Interface substitutions in a minibinder against an FkbM methyltransferase domain protein

The target was a methyltransferase FkbM domain-containing protein from a Rhodospirillaceae bacterium: MFSQREEEQYILNYFGDTGVFLDIGAYHPEKFSNVRALYERGWVGMCVEPSPNCYPVLEEFYKDTDVEVYGCAITGHTGEIELYDSNGDALSSIDKNHVDKWTKDYGSKFDKITVPCFTLSDLLEKSKYKQFNFVSIDVENDRLGIDILKQVDLYSVGMICLECSYEHRKEVKSYMAGWKEVYSNAENIILCR

The starting design was an 87-residue minibinder: GKNYSPREREILERLRRESLEFMRRNGFSKQQIDGFERRYREIVGGAKEDDELQKILYKLVREMKPLGILEQWLEKLAERLIAEYNQ

Structure prediction before any mutation:
Amino acid sequence: MFSQREEEQYILNYFGDTGVFLDIGAYHPEKFSNVRALYERGWVGMCVEPSPNCYPVLEEFYKDTDVEVYGCAITGHTGEIELYDSNGDALSSIDKNHVDKWTKDYGSKFDKITVPCFTLSDLLEKSKYKQFNFVSIDVENDRLGIDILKQVDLYSVGMICLECSYEHRKEVKSYMAGWKEVYSNAENIILCR
Amino acid sequence: GKNYSPREREILERLRRESLEFMRRNGFSKQQIDGFERRYREIVGGAKEDDELQKILYKLVREMKPLGILEQWLEKLAERLIAEYNQ
């Protein structure tokens, strides 16, 4: 099992052997991956990961496959943003106040770096993939994750896995009215139709 | 702050005690243990009266994410305690 918790079983039970995924905040091709099991079935798609400590691993794994890997962030604008990078852990975030708290309380270490960013529409101009069946969003920031969700064309999407804290899930469900929550845990909510 | 029921207080104290024991067995630093205790007190003491126990436990899990193996272990504990509470 590649996902952080039980996400994988809900994803695999919903989908067949072919499709297109969008994995925003992909992190690693194996660890905590919501798409690796779909890839093993024959799925293709896009992985988007801004951390230079993380995306080269994704690039090497998906090298010479139909899975595209992009070393960038998805945001509300195309340009550059600052990322507080956690040296290969799954903790990187754009939220300075949150990162500063973790440093103070736990001694966590982050490097402030500048990374390229795109709106989703601008990134998709570079991709052969324009429509997706499964979308995973895990960007360690609830507001950004919701803003990214709002950029996704849902036409072909059957299921979304969104990393989102409990207090923002009512907003997400209101935006996704008509979709059904099929799983949640402390990190993620999974909605389908 | 929230006025916890005796049952809620027992669940929260079990989570705290078991987490501290896990950290001692797994070689966490004094700073990490003190940070856990500070975050625990802030989250539990700062909860609103209408906050569900599940919301509080999930927030504890998410706020311990930098502690790595503790956060993963804590999520499993929190899910077990939520299930017990809802029995």

The site on the target included an acidic cluster (E140, D142, E163, E187), an aromatic patch (W102, Y106) bordered by K101 and D105, and a surface formed by Y166, N185 and A186. All structures and binding effects were computed, and none was tested experimentally. Each trial modified the best design so far, called the parent.

Trial 1 tested K65E+E75P. Binder K65 formed salt bridges with target E140 and E187, while E75 paired with target R5 and hydrogen-bonded to the A186 backbone. Introduced into the parent, the substitutions produced essentially no change in predicted binding. E65 faced the like charge of target E140, and P75 kept only packing against R5. The contacts did not explain this tolerance.

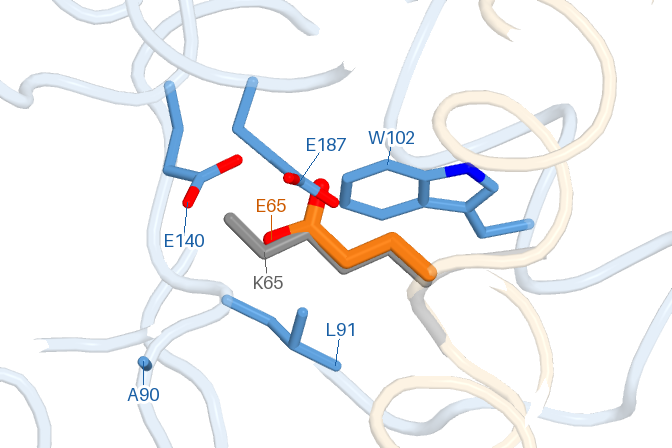
K65E near target W102, E140 and E187, with the old side chain gray, the new one orange and target residues blue. The close-ups each come from a single predicted structure, whose polar contacts are dashed; the description keeps to bonds found in a majority of the models.

Trial 2 tested F36H+K55R+Y58Q. Binder F36 grazed target Y106, K55 lay against target Y166, and Y58 spanned target Y166, N185 and A186. Against the parent, predicted binding was far weaker. No reliable pose emerged. Losing the broad tyrosine ring may have mattered, although its effect was not isolated.

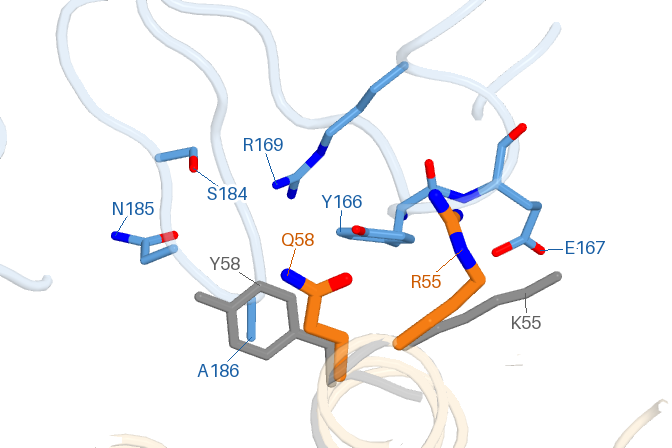
Y58Q+K55R, laid onto the parent's pose, near target Y166, N185 and A186.

Trial 3, Y58D+E75D, replaced the same tyrosine and shortened the binder acid that paired with target R5. With these applied, binding was expected to weaken sharply. The binder could not be placed with confidence. Aspartate, like glutamine, probably could not reproduce the aromatic packing at position 58.

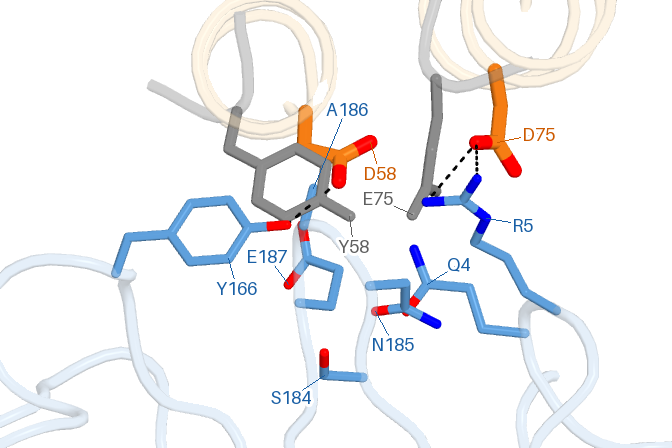
Y58D+E75D near target R5, Y166, N185 and A186.

Trial 4 tested K30E+E71R. Binder K30 had no persistent target contact, and E71 in helix 4 sat near the like charge of target E187. With this pair, the binder was predicted to grip better, and it became the parent. R71 formed a salt bridge with E187, while binder K65 lost its own. Relief of charge repulsion was the likely benefit.

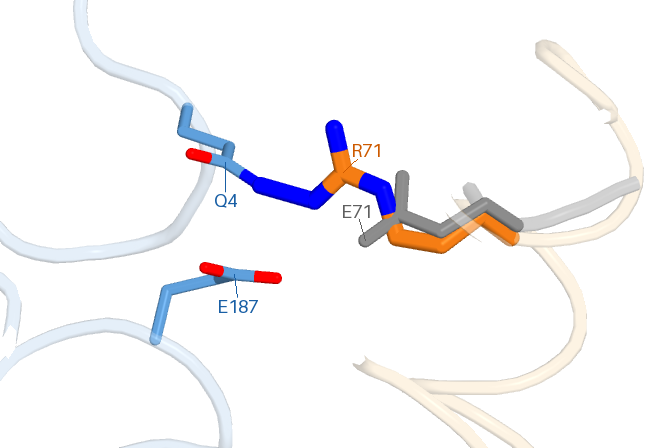
E71R near target Q4 and E187.

Trial 5 tested G35L+R39N in helix 2. Binder G35 lightly touched target D105 and Y106, and R39 paired with D105 beside target K101. The variant's predicted affinity was lower than the parent's. L35 packed against D105 and Y106, and N39 hydrogen-bonded to Y106. These gains apparently did not offset the other changes, including loss of the salt bridge from binder R62 to target D142.

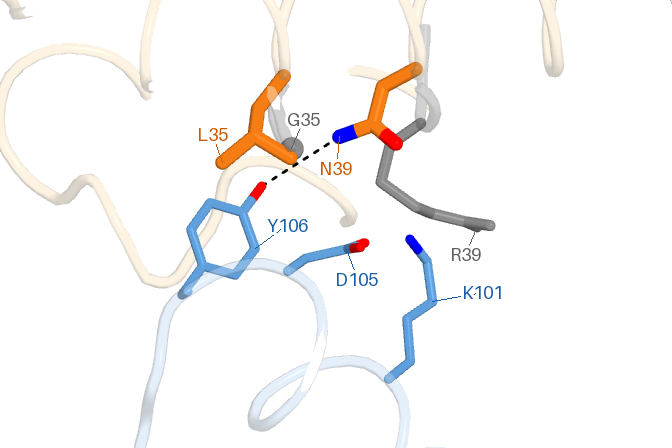
G35L+R39N near target K101, D105 and Y106.

Trial 6, R39L+E52I, replaced that same R39 and a binder loop glutamate hydrogen-bonded to target Y166. In the parent, the pair produced a large loss in predicted binding. The modeled complex was uncertain. Neither hydrocarbon side chain could make the former polar contacts, which may together have been too much to lose.

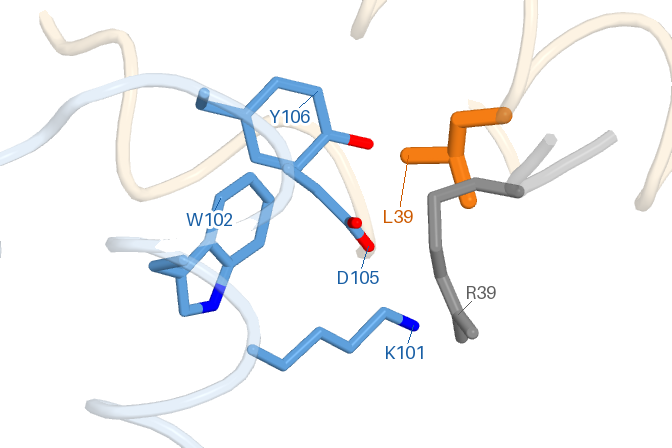
R39L near target K101, D105 and Y106.

Trial 7 tested Q31N+Q72R. Binder Q31 rested on target Y106, and Q72 brushed target F32. Relative to the parent, computed binding was weaker. With no dependable pose the cause stayed open, though the shorter asparagine may have failed to reach Y106.

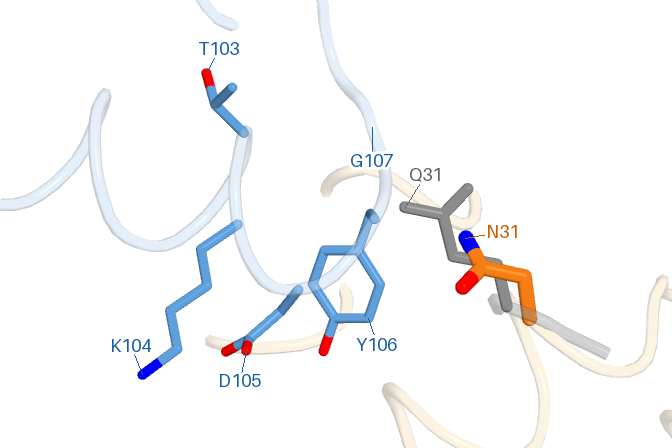
Q31N near target D105, Y106 and G107.

Trial 8 tested R62V+E79P. Binder R62 in helix 3 formed salt bridges with target D142, E163 and E187, and E79 paired with target R5. When both were replaced, binding was expected to weaken greatly. No convincing arrangement was found. Valine could not complement the acidic cluster, and proline may also have disrupted helix 4.

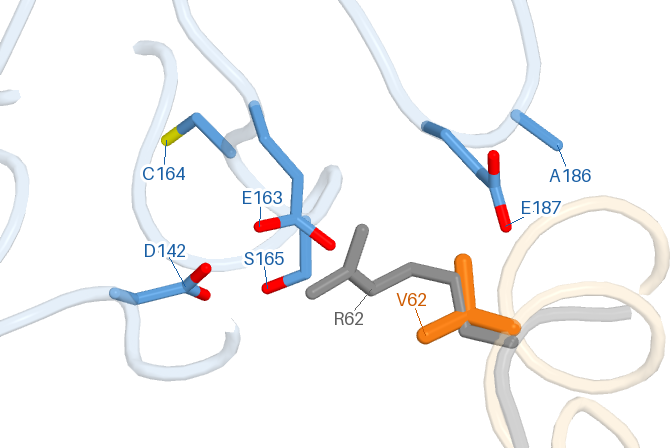
R62V near target D142, E163 and E187.

Trial 9, I43V+L60I, changed binder residues with no lasting target contact. This binder was predicted to grip about as well as the parent, which was retained. Binder R62 gained a hydrogen bond to the target A186 backbone, but these conservative substitutions stayed off the interface and probably disturbed little.

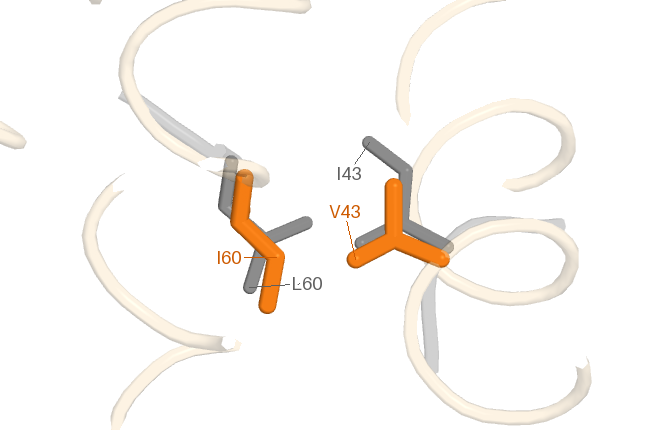
I43V+L60I, with no target residue close enough to be drawn.

Trial 10, R62Y+P66A, replaced the arginine at the acidic cluster and a binder loop proline lying against target W102 and Y106. The variant's predicted affinity was far below the parent's. Its placement was unresolved. Tyrosine, like valine, lacked the positive charge that position 62 appeared to need, although losing the proline may have contributed.

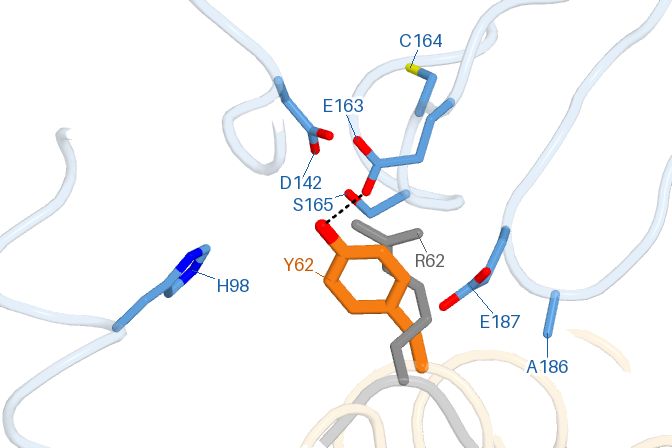
R62Y near target D142, E163 and E187.

Trial 11 tested R39M+K55A+E75N. Binder R39 paired with target D105, K55 touched target Y166, and E75 touched target R5. Together the substitutions produced no clear change in predicted binding and were not kept. M39 still packed against target K101 and D105, A55 still reached Y166, and N75 skimmed target N185 to E187. Preserved packing may explain why the charges at 39 and 55 were dispensable here.

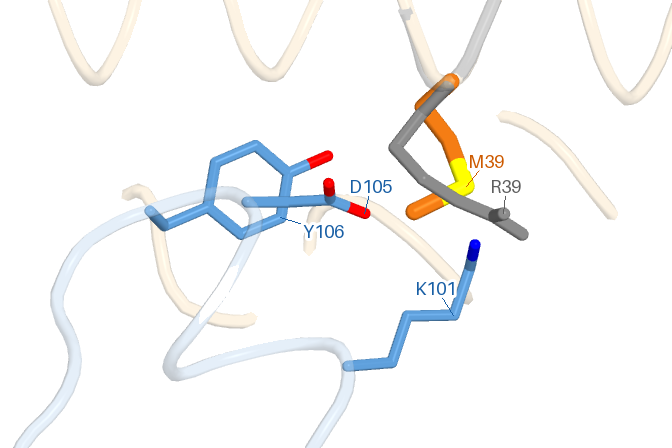
R39M near target K101, D105 and Y106.

Trial 12 tested R38Q+Q54M+K65Q. Binder R38 paired with target D105, Q54 contacted target Y166, and K65 lay along target L91 and W102 while pairing with E140. Versus the parent, predicted binding was far weaker. No trustworthy pose resulted. Since K65E had been tolerated in trial 1, loss of the lysine's charge alone seemed an unlikely explanation.

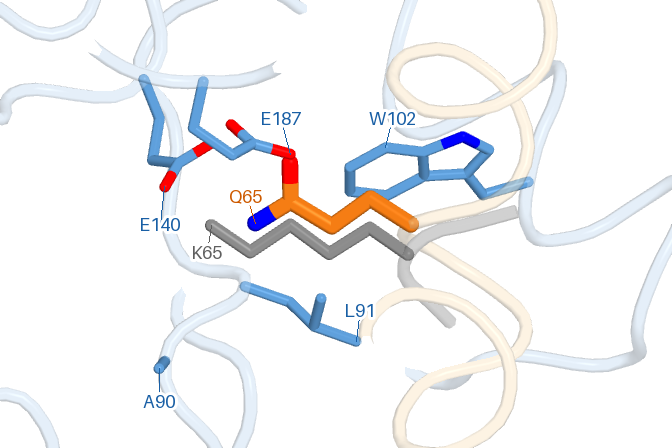
K65Q, laid onto the parent's pose, near target L91, W102 and E140.

Trial 13, P66R+E79T, replaced the binder proline on target W102 and Y106 and the glutamate paired with target R5. With these applied, binding was expected to weaken. The binder's position was uncertain. As in trial 10, the compact proline ring may have suited the aromatic patch better than its replacement.

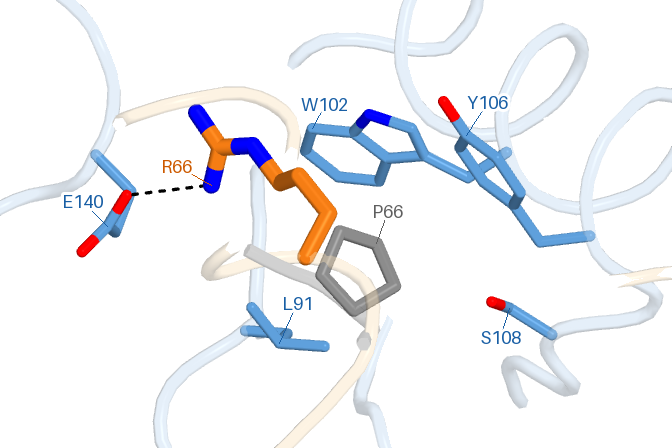
P66R near target L91, W102 and Y106.

Trial 14, K65R+E79Y, changed the binder's salt-bridge partners for target E140 and R5. This binder was predicted to grip worse than the parent. It had no well-defined pose. Either bulkier side chain might have fitted poorly, but their effects could not be separated.

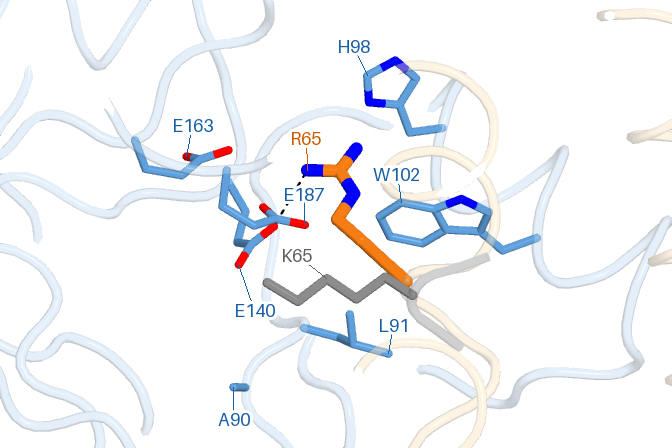
K65R near target L91, W102 and E140.

Trial 15, E75N+E79N, replaced the helix 4 glutamates that contacted target R5. The variant's predicted affinity was higher, and it became the parent. Both asparagines packed against target N185, with N75 hydrogen-bonding to the backbone of target A186 and N79 to that of S184. Binder R62 also bonded to the A186 backbone, and Q72 settled against target F32. Short, neutral amides probably suited this exposed backbone. E75N had brought no net gain in trial 11, suggesting a role for N79 or the pairing.

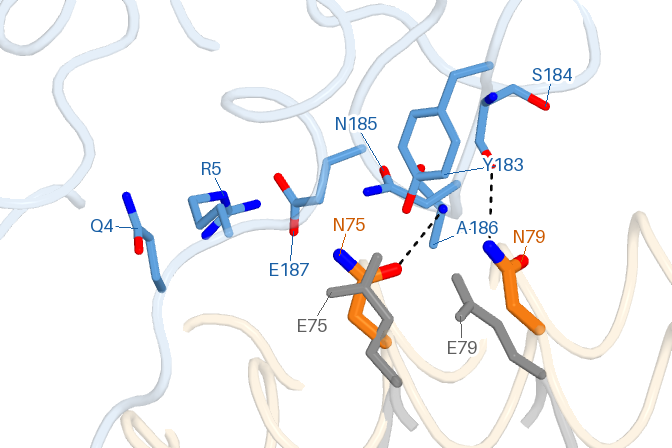
E75N+E79N near target R5, S184, N185 and A186.

Trial 16 tested I56V+G68M+I69E. Binder I56 and G68 made no stable target contact, while I69 touched target F2. Introduced into the parent, the set produced a gain in predicted binding and was carried forward. M68 packed against target F32, whereas V56 and E69 lay off the interface. The flexible, nonpolar methionine on an aromatic ring plausibly outweighed the lost F2 contact, though it was not tested alone.

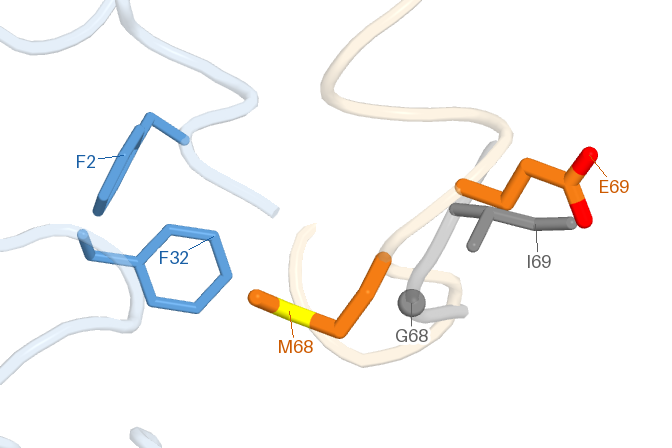
G68M+I69E near target F2 and F32.

Trial 17 tested I43V+R71A. Binder I43 lay away from the interface, and R71 paired with target E187. Against the parent, predicted binding was stronger, and the variant replaced it. Neither new residue held a target contact, and binder R38 and R62 lost their salt bridges to target D105 and D142, so the contacts did not explain the gain. Taken with trial 4, this suggested that avoiding an acid at 71 mattered more than supplying a base.

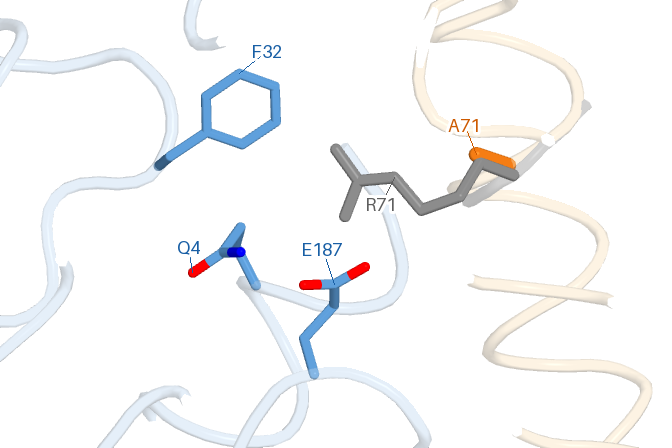
R71A near target Q4, F32 and E187.

Trial 18 tested E63H+M68T. Binder E63 paired with target K101, near D105, and made a backbone hydrogen bond to target Y106, while M68 rested on target F32. When both were replaced, binding was expected to weaken, and the parent was kept. H63 only grazed target W102 and Y106, while T68 still touched F32. Loss of the E63 contacts was a plausible cause, despite the return of the bridge from binder R38 to target D105.

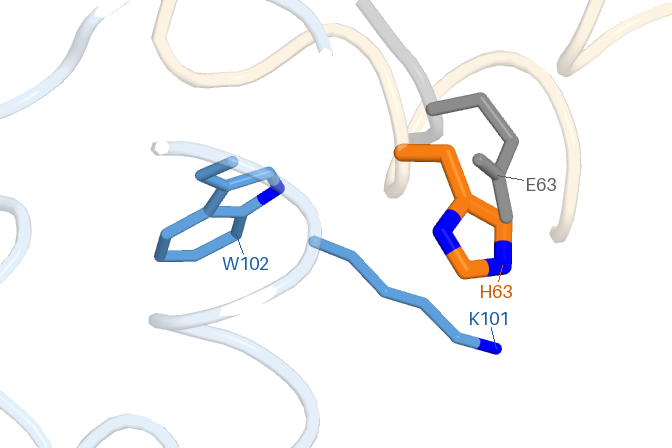
E63H near target K101 and W102.

The best design came from trial 17 and was predicted to bind far better than the start, from which it differed by K30E+I43V+I56V+G68M+I69E+E71A+E75N+E79N: GKNYSPREREILERLRRESLEFMRRNGFSEQQIDGFERRYREVVGGAKEDDELQKVLYKLVREMKPLMELAQWLNKLANRLIAEYNQ

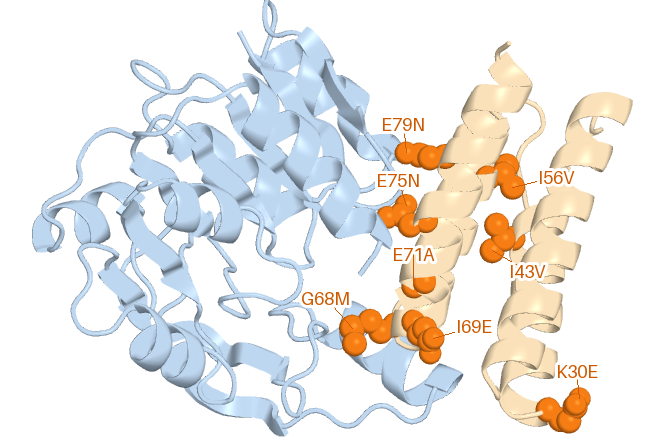
The final complex, with the target pale blue, the binder pale orange and side chains that differ from the start as orange spheres.

Overall, the predictions favored a binder with aromatic Y58 across target Y166, N185 and A186, cationic R62 at the acidic cluster, E63 beside target K101, and compact P66 against target W102 and Y106. In helix 4, they favored methionine at 68 on target F32, a non-acidic residue at 71 near target E187, and asparagines at 75 and 79 along the target's S184 to A186 backbone. Binder positions 39, 55 and 65 tolerated change in some combinations but not others. The predictions argued most strongly against replacing Y58 with a smaller polar residue or removing the charge at 62. Because every trial combined substitutions, each of these preferences remained an inference.